The target, a putative beta-lactamase-inhibitor-like PepSY-like domain-containing protein from Pontibacter (possibly one domain of it): MSVFLLSCSNDENDVVPNDVPEAVKNTLTTNFSNAMDVEWEKSGTNYEADFDVAGVDHEALIEPSGEMLMYKYDIPETELPDAVTAAISQNYSGMHIDDAERLYQGNDEFYQVDLDNSGTDVHLVFSPDGQEQTEPAYWD

The starting design, a 66-residue minibinder: QSLRVRREVKREARKIVRRIRRQFSDPAERARRAFRELRALFRRFPGLSPPFRRRIYRKALNKINQ

In silico complex, binder last:
């Protein structure tokens, strides 16, 4: 009974490393051997990791079996493909790029951007050739 | 802390950096304001780990004068 108060002060889906399947942890270390400050959360039946690699924020979504479903990491705006920056300039003129990320879903490469104009935030996913995507959805 | 909280903190930190960059041009003043506002943000989320707070601060300083 006394333990319930401590549980109420903690995170709803946060998991400690000992509760993460070994296959999942192995996938992370295999793909990101330099991962630091790893924090895990259960996401439905899957596991999400938030971690640092050489000063760069990373997130990964991994199945209990160890299959990597998606991962993403911060990139400088200058690493966005020219087609993506052209599409933003064309369709979202006057908005600033607040954040840019490279996103992988399986072998498919995408770019996530967070655009802003005086308090209006727009979250977009682009293919490398500058097409806006509704799938995958923006991964926050 | 949950990843949802960490995502919220990251989003709020980006808003802070954006606002400071728009309002101030002096690099030293930008840095002082970022430090102050990020400390206030972290007080709203007291369970954030020290390494995570350092990551947020480092990212903000890297972006503040770009």
């Amino acid at each position: 009974m006394s333990v319930f108060l401590l549980s109420c002060s903690n995170d709803e889906n946060d998991v400690v490393p000992n509760d993460v399947p070994e296959a999942v942890k192995n996938t992370l270390t295999t793909n990101f051997s330099n991962a630091m400050d790893v924090e895990w959360e259960k996401s439905g039946t899957n596991y999400e990791a938030d971690f640092d690699v050489a000063g760069v924020d990373h997130e990964a979504l991994i199945e209990p079996s160890g299959e990597m479903l998606m991962y993403k990491y911060d990139i400088p705006e200058t690493e966005l493909p020219d087609a993506v920056t052209a599409a933003i300039s064309q369709n979202y003129s006057g908005m600033h790029i607040d954040d840019a990320e490279r996103l992988y879903q399986g072998n498919d490469e995408f770019y996530q951007v967070d655009l802003d104009n005086s308090g209006t935030d727009v979250h977009l996913v682009f293919s490398p050739d500058g097409q806006e995507q509704t799938e995958p959805a923006y991964w926050d | 802390q949950s990843l949802r909280v960490r995502r919220e903190v990251k989003r709020e930190a980006r808003k802070i950096v954006r606002r400071i960059r728009r309002q101030f041009s002096d690099p030293a003043e930008r840095a002082r304001r970022a430090f102050r506002e990020l400390r206030a943000l972290f007080r709203r989320f007291p369970g954030l780990s020290p390494p995570f707070r350092r990551r947020i601060y480092r990212k903000a300083l890297n972006k503040i004068n770009q």

The site was an acidic surface built largely from strands. The binder's first and third helices faced one cluster around target Glu48, Asp50, Asp57 and Glu59, and another around target Asp98, Asp99 and Asp116. Below, mutated residues are always the binder's, and the partners they touch are the target's. All structures and binding effects here were computed, so none is an experimental finding.

The first candidate changed arginine 7 to lysine, lysine 10 to tyrosine and arginine 55 to lysine. Arg7 had formed salt bridges with Glu48 and Glu59, Lys10 with Asp50, Asp57 and Glu59, and Arg55 with Asp50 and Asp57. The variant was predicted to lose affinity. In a shifted pose, Lys7 kept its partners, but Tyr10 and Lys55 made no bridges, the likely source of the loss.

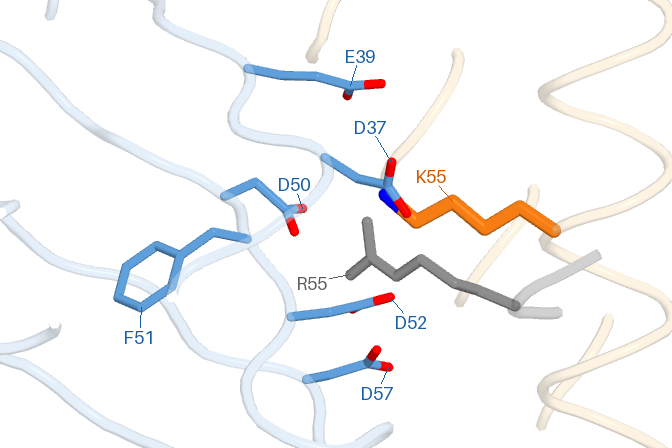
Arginine 55 (gray) to lysine (orange), with target residues including Asp37, Asp50 and Asp57 in blue. These views use one predicted model apiece and draw its polar contacts as dashes; the text counts only contacts that most of the models share.

Arginine 7 to lysine returned alongside arginine 14 to leucine and glutamine 66 to lysine. Arg14, in the first helix, had bridged Asp99 and Asp114, while terminal Gln66 had no lasting partner. Introduced into the starting design, these mutations produced a large predicted gain in binding, making this the working design. Lys7 preserved its contacts, Leu14 only grazed the target, and Lys66 bridged Glu77 and hydrogen-bonded to the Ile97 backbone. That new anchor plausibly helped, though it was not tested alone.

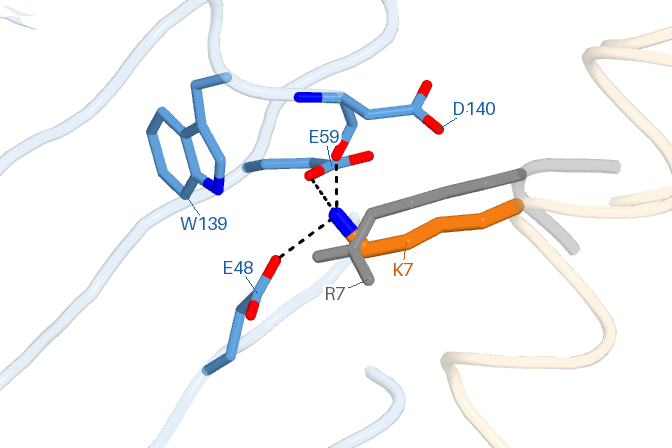
Arginine 7 to lysine, beside target Glu48, Glu59 and Asp140.

Next came lysine 10 to arginine and alanine 34 to leucine. Lys10 had bridged Asp50, Asp57 and Glu59; second-helix Ala34 lay off the interface. The binder bearing both was predicted to stick less well than the working design. Arg10 missed Asp57 and binder Lys7 lost its bridges, suggesting poorer charge pairing in this cluster.

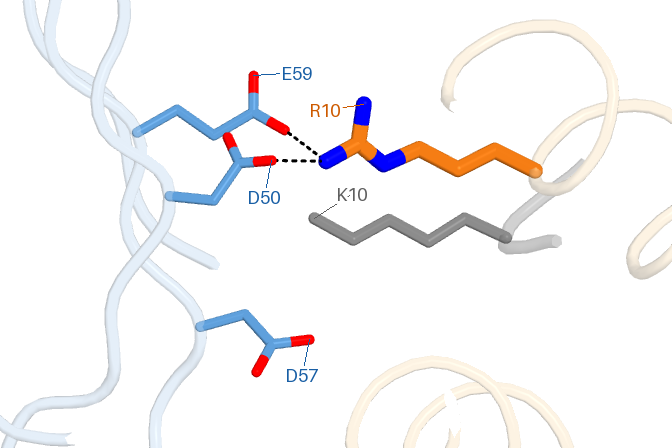
Lysine 10 to arginine, near target Asp50, Asp57 and Glu59.

Another candidate combined lysine 7 to isoleucine, glutamate 8 to leucine and arginine 55 to alanine. Lys7 had paired with Glu48 and Glu59, and Arg55 with Asp37, Asp50 and Asp57; Glu8 had no regular partner. This variant was expected to lose affinity. It docked differently, with Ile7 against Asp140 and Ala55 against Asp50, probably because neutral side chains could not replace the salt bridges.

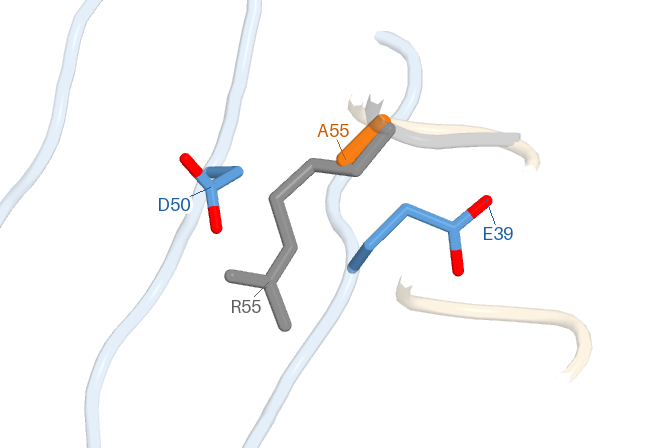
Arginine 55 to alanine near target Glu39 and Asp50, with the old binder overlaid on the new pose.

Lysine 10 to arginine was then paired with arginine 36 to alanine, at a second-helix position away from the target. In the working design, the pair produced a predicted loss in binding. Ala36 made no contact, and Arg10 again missed Asp57, a possible cause.

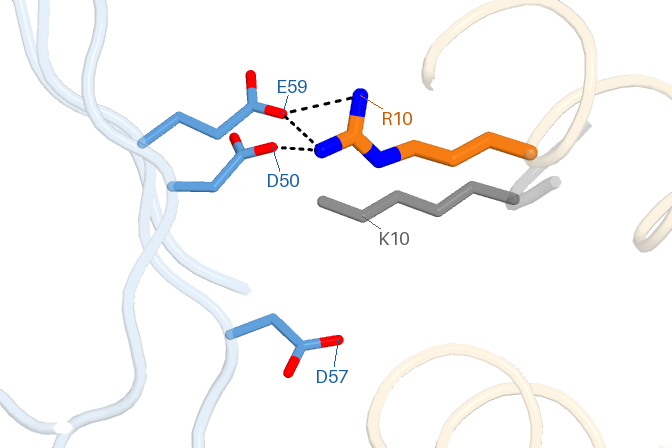
Lysine 10 to arginine, with target Asp50, Asp57 and Glu59.

Lysine 10 to arginine was also tried with glutamine 1 to serine, where Gln1 had only brushed Asp14 and Glu39. This binder was predicted to stick better, and it became the working design. Ser1 hydrogen-bonded to Glu41 and, through a backbone contact, to Asp14. Arg10 now reached Asp57 as well as Asp50 and Glu59, and binder Arg21 gained a bridge to Asp116. Given the earlier pairings, the value of Arg10 seemed to depend on its company.

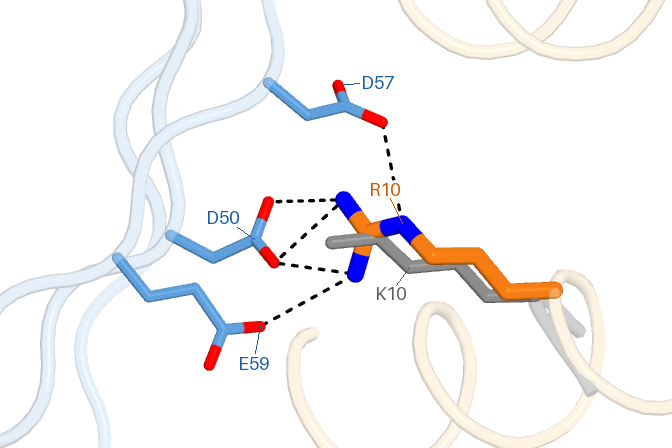
Lysine 10 to arginine, among target Asp50, Asp57 and Glu59.

Arginine 18 to asparagine and arginine 55 to tyrosine followed. First-helix Arg18 had bridged Asp98, Asp114, Asp116 and Asp121, and third-helix Arg55 had bridged Asp37, Asp52 and Asp57. The variant was predicted to lose much affinity. The pose shifted, Asn18 hydrogen-bonded to the Asp98 backbone, and Tyr55 scarcely reached the target. Removing positive charge from both clusters was the likely problem.

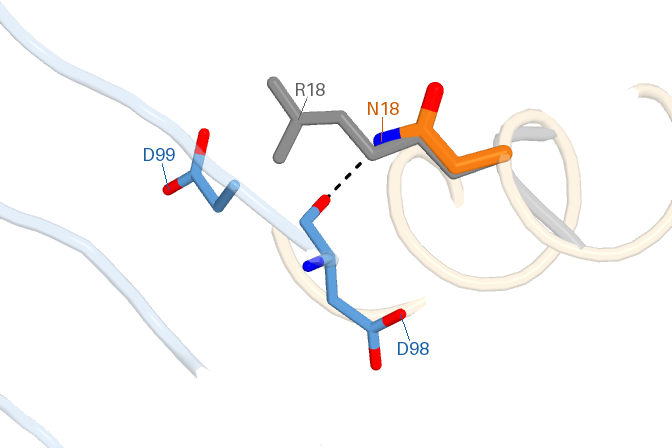
Arginine 18 to asparagine near target Asp98 and Asp99, with the old binder overlaid on the new pose.

In the third helix, lysine 63 to leucine came with isoleucine 64 to valine. Lys63 had rested on Asp98 and bridged Asp99; Ile64 had no steady partner. Introduced into the working design, the pair produced a large computed loss in binding. The binder shifted and Leu63 only skimmed Asp98. The missing bridge may have contributed, as may altered packing around the smaller valine.

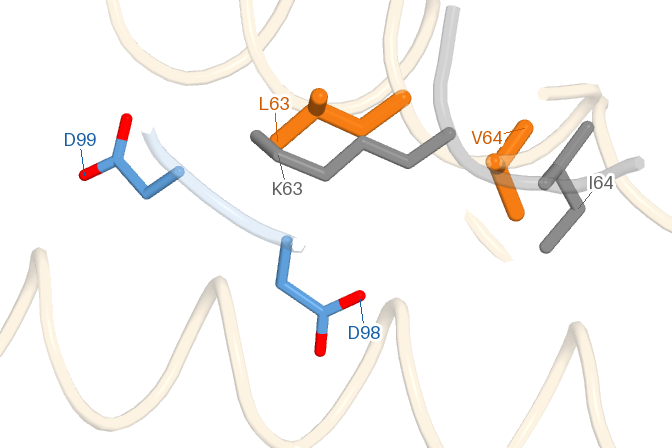
Lysine 63 to leucine and isoleucine 64 to valine, near target Asp98 and Asp99.

The next candidate changed arginine 4 to aspartate, arginine 18 to asparagine and phenylalanine 52 to leucine. Arg4 had bridged Glu41, Arg18 had held its aspartate cluster, and Phe52 had grazed Asp37. This binder was predicted to stick far worse than the working design. In a shifted pose, Asp4 lost contact, Asn18 kept only Asp98, and Leu52 brushed Glu39. Lost bridges and an added acid probably both hurt.

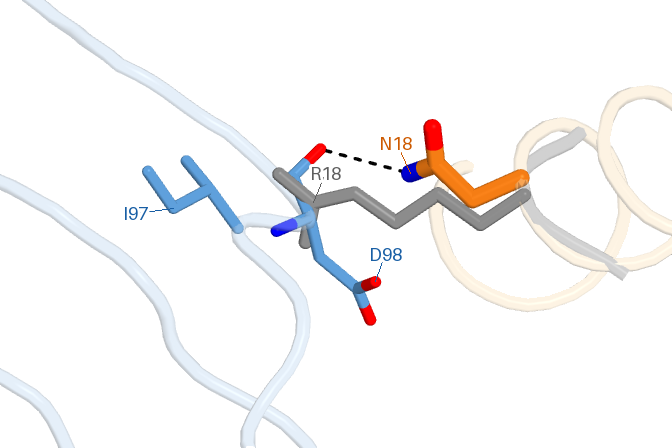
Arginine 18 to asparagine near target Ile97 and Asp98, with the old binder overlaid on the new pose.

Then came arginine 10 to tyrosine, leucine 14 to isoleucine and serine 49 to glutamate. Arg10 had bridged the Asp50 cluster, Leu14 had leaned on Asp98, and loop residue Ser49 had hydrogen-bonded to Asp37. The variant's predicted affinity fell sharply. No reliable pose emerged, so blaming the drop in positive charge remained a guess.

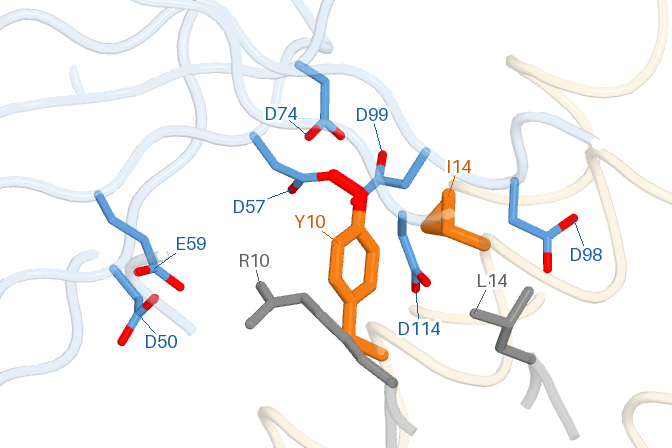
Arginine 10 to tyrosine and leucine 14 to isoleucine, with target Asp50, Asp57, Glu59 and Asp98.

Serine 2 to asparagine, leucine 3 to methionine and arginine 22 to tyrosine all lay in the first helix. Ser2 had brushed Asp14 and Glu39, Leu3 had nestled against Glu41, Glu48, Ala49 and Asp50, and Arg22 had touched Ser118. Added to the working design, they produced a predicted loss in binding. Asn2 grazed Glu41 and Tyr22 hydrogen-bonded to Asp116, but Met3 kept only Glu41 and Glu48, perhaps a poorer fit than leucine.

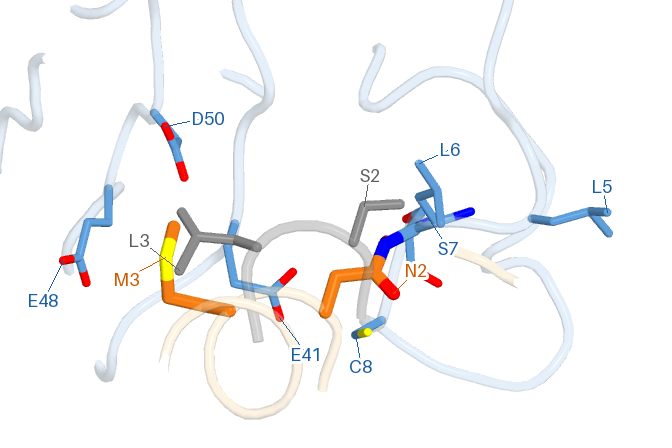
Leucine 3 to methionine and serine 2 to asparagine, near target Glu41, Glu48 and Asp50.

Leucine 3 to proline was tried with arginine 6 to methionine and arginine 22 to lysine. Arg6 had bridged Asp37 and Asp50, with Leu3 and Arg22 seated as before. The resulting binder was expected to stick far worse. The pose shifted, Pro3 lost contact, Lys22 grazed Ser118, and Met6 lay against Glu39, Glu41 and Asp50 with no charge to offer. The first helix had probably lost much of its grip.

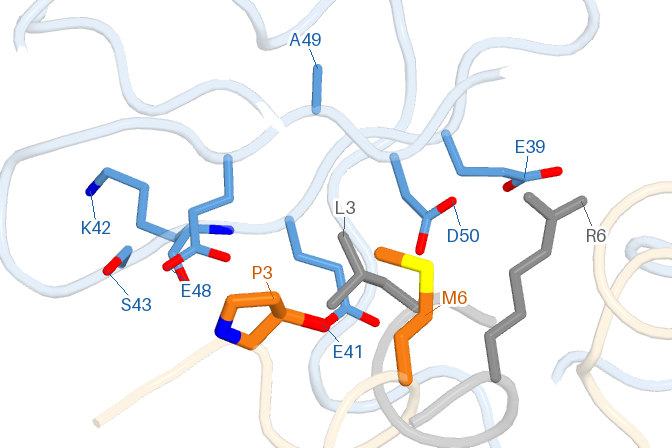
Arginine 6 to methionine and leucine 3 to proline, near target Glu39, Glu41 and Asp50.

Another candidate changed arginine 4 to valine, arginine 21 to tyrosine and phenylalanine 52 to glutamate. Arg4 had paired with Glu41, Arg21 with Asp98 and Asp116, and Phe52 had skimmed Asp37. The variant was predicted to lose a great deal of affinity. It docked differently, with Val4 and Tyr21 out of contact and Glu52 near Asp11 and Asp14, suggesting repulsion on top of lost attraction.

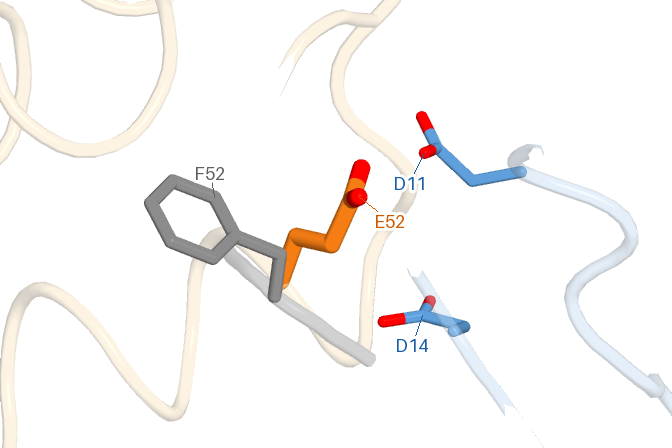
Phenylalanine 52 to glutamate near target Asp11 and Asp14, with the old binder overlaid on the new pose.

Next were leucine 3 to isoleucine, arginine 18 to glutamine and lysine 66 to leucine. Leu3 had covered the patch around Ala49, Arg18 had bridged its aspartates, and Lys66 had held Glu77 and Ile97. In the working design, these produced a modelled loss in binding. The pose shifted, Ile3 covered less, Gln18 merely rested on Asp98, and Leu66 let go. Any of these could have contributed.

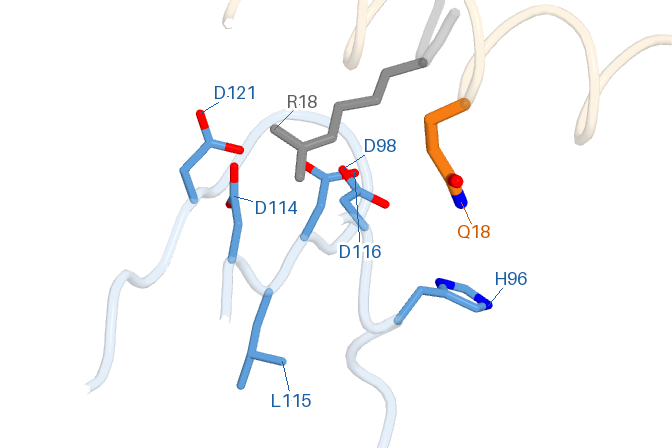
Arginine 18 to glutamine, near target Asp98, Asp114, Asp116 and Asp121.

Isoleucine 16 to arginine, off the interface, accompanied lysine 63 to leucine, where the lysine had bridged Asp99. The binder bearing both was predicted to stick about as well as the working design, which was retained. The pose shifted, Arg16 found no partner, and Leu63 sat against Asp98. The Asp99 bridge thus seemed dispensable here, perhaps because Arg16 preserved the overall charge.

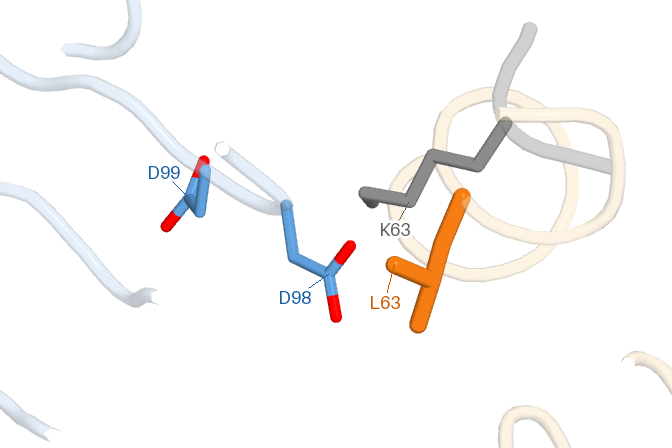
Lysine 63 to leucine, beside target Asp98 and Asp99.

Lysine 63 to leucine was also combined with arginine 18 to lysine and asparagine 62 to serine. Lys63 and Arg18 had both engaged the Asp98 cluster; Asn62 had no regular partner. The variant's computed affinity fell steeply. Lys18 kept its bridges except that to Asp116, Leu63 hardly met Asp98, and binder Arg4 lost its bridge to Glu41. These changes only partly explained so large a drop.

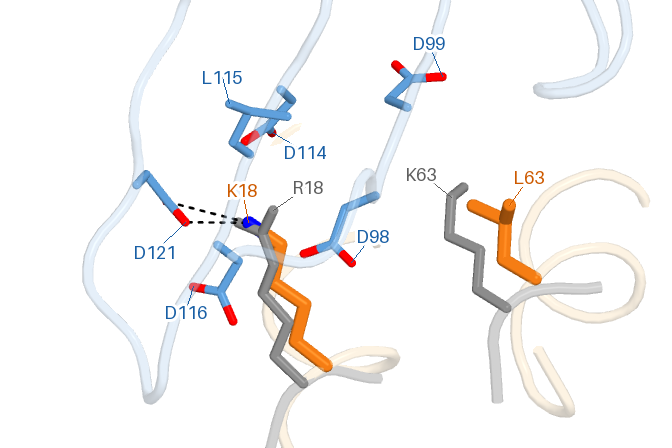
Arginine 18 to lysine and lysine 63 to leucine, near target Asp98, Asp99 and Asp116.

The best design overall was the sixth candidate, carrying Ser1, Lys7, Arg10, Leu14 and Lys66. It was predicted to bind far better than the start, with a confidently modelled interface.

Its sequence: SSLRVRKEVRREALKIVRRIRRQFSDPAERARRAFRELRALFRRFPGLSPPFRRRIYRKALNKINK

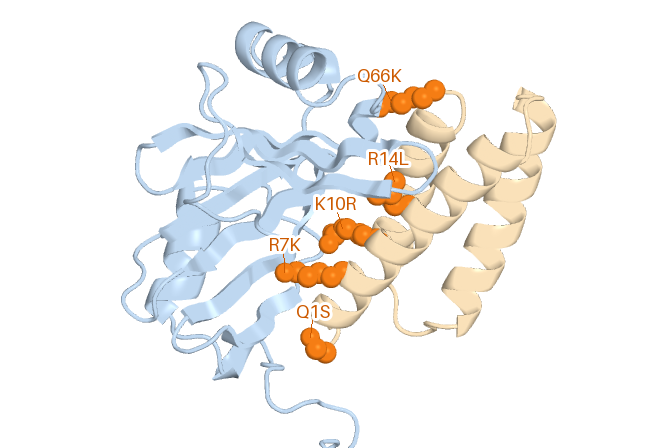
The final complex, with the target pale blue, the binder pale orange and side chains changed from the start as orange spheres.

The predictions favored long, positively charged side chains spread across this target's acids. On the binder's first helix, that meant Arg4 at Glu41, Arg6 at Asp37 and Asp50, lysine or arginine at 7 and 10 with the latter position reaching Asp57, and Arg18 and Arg21 at Asp98 and Asp116. Further along, Arg55 and Lys59 met Asp57, Lys63 met Asp99, and Lys66 met Glu77. Uncharged residues had places too: Ser1 for hydrogen bonds, and Leu3 and Leu14 for packing.

The predictions disfavored candidates that added acids or replaced binder Leu3, Arg18 or Arg55, even with close relatives, while Lys63 was replaceable in only one setting. Because mutations always came in groups, each of these preferences remained an inference.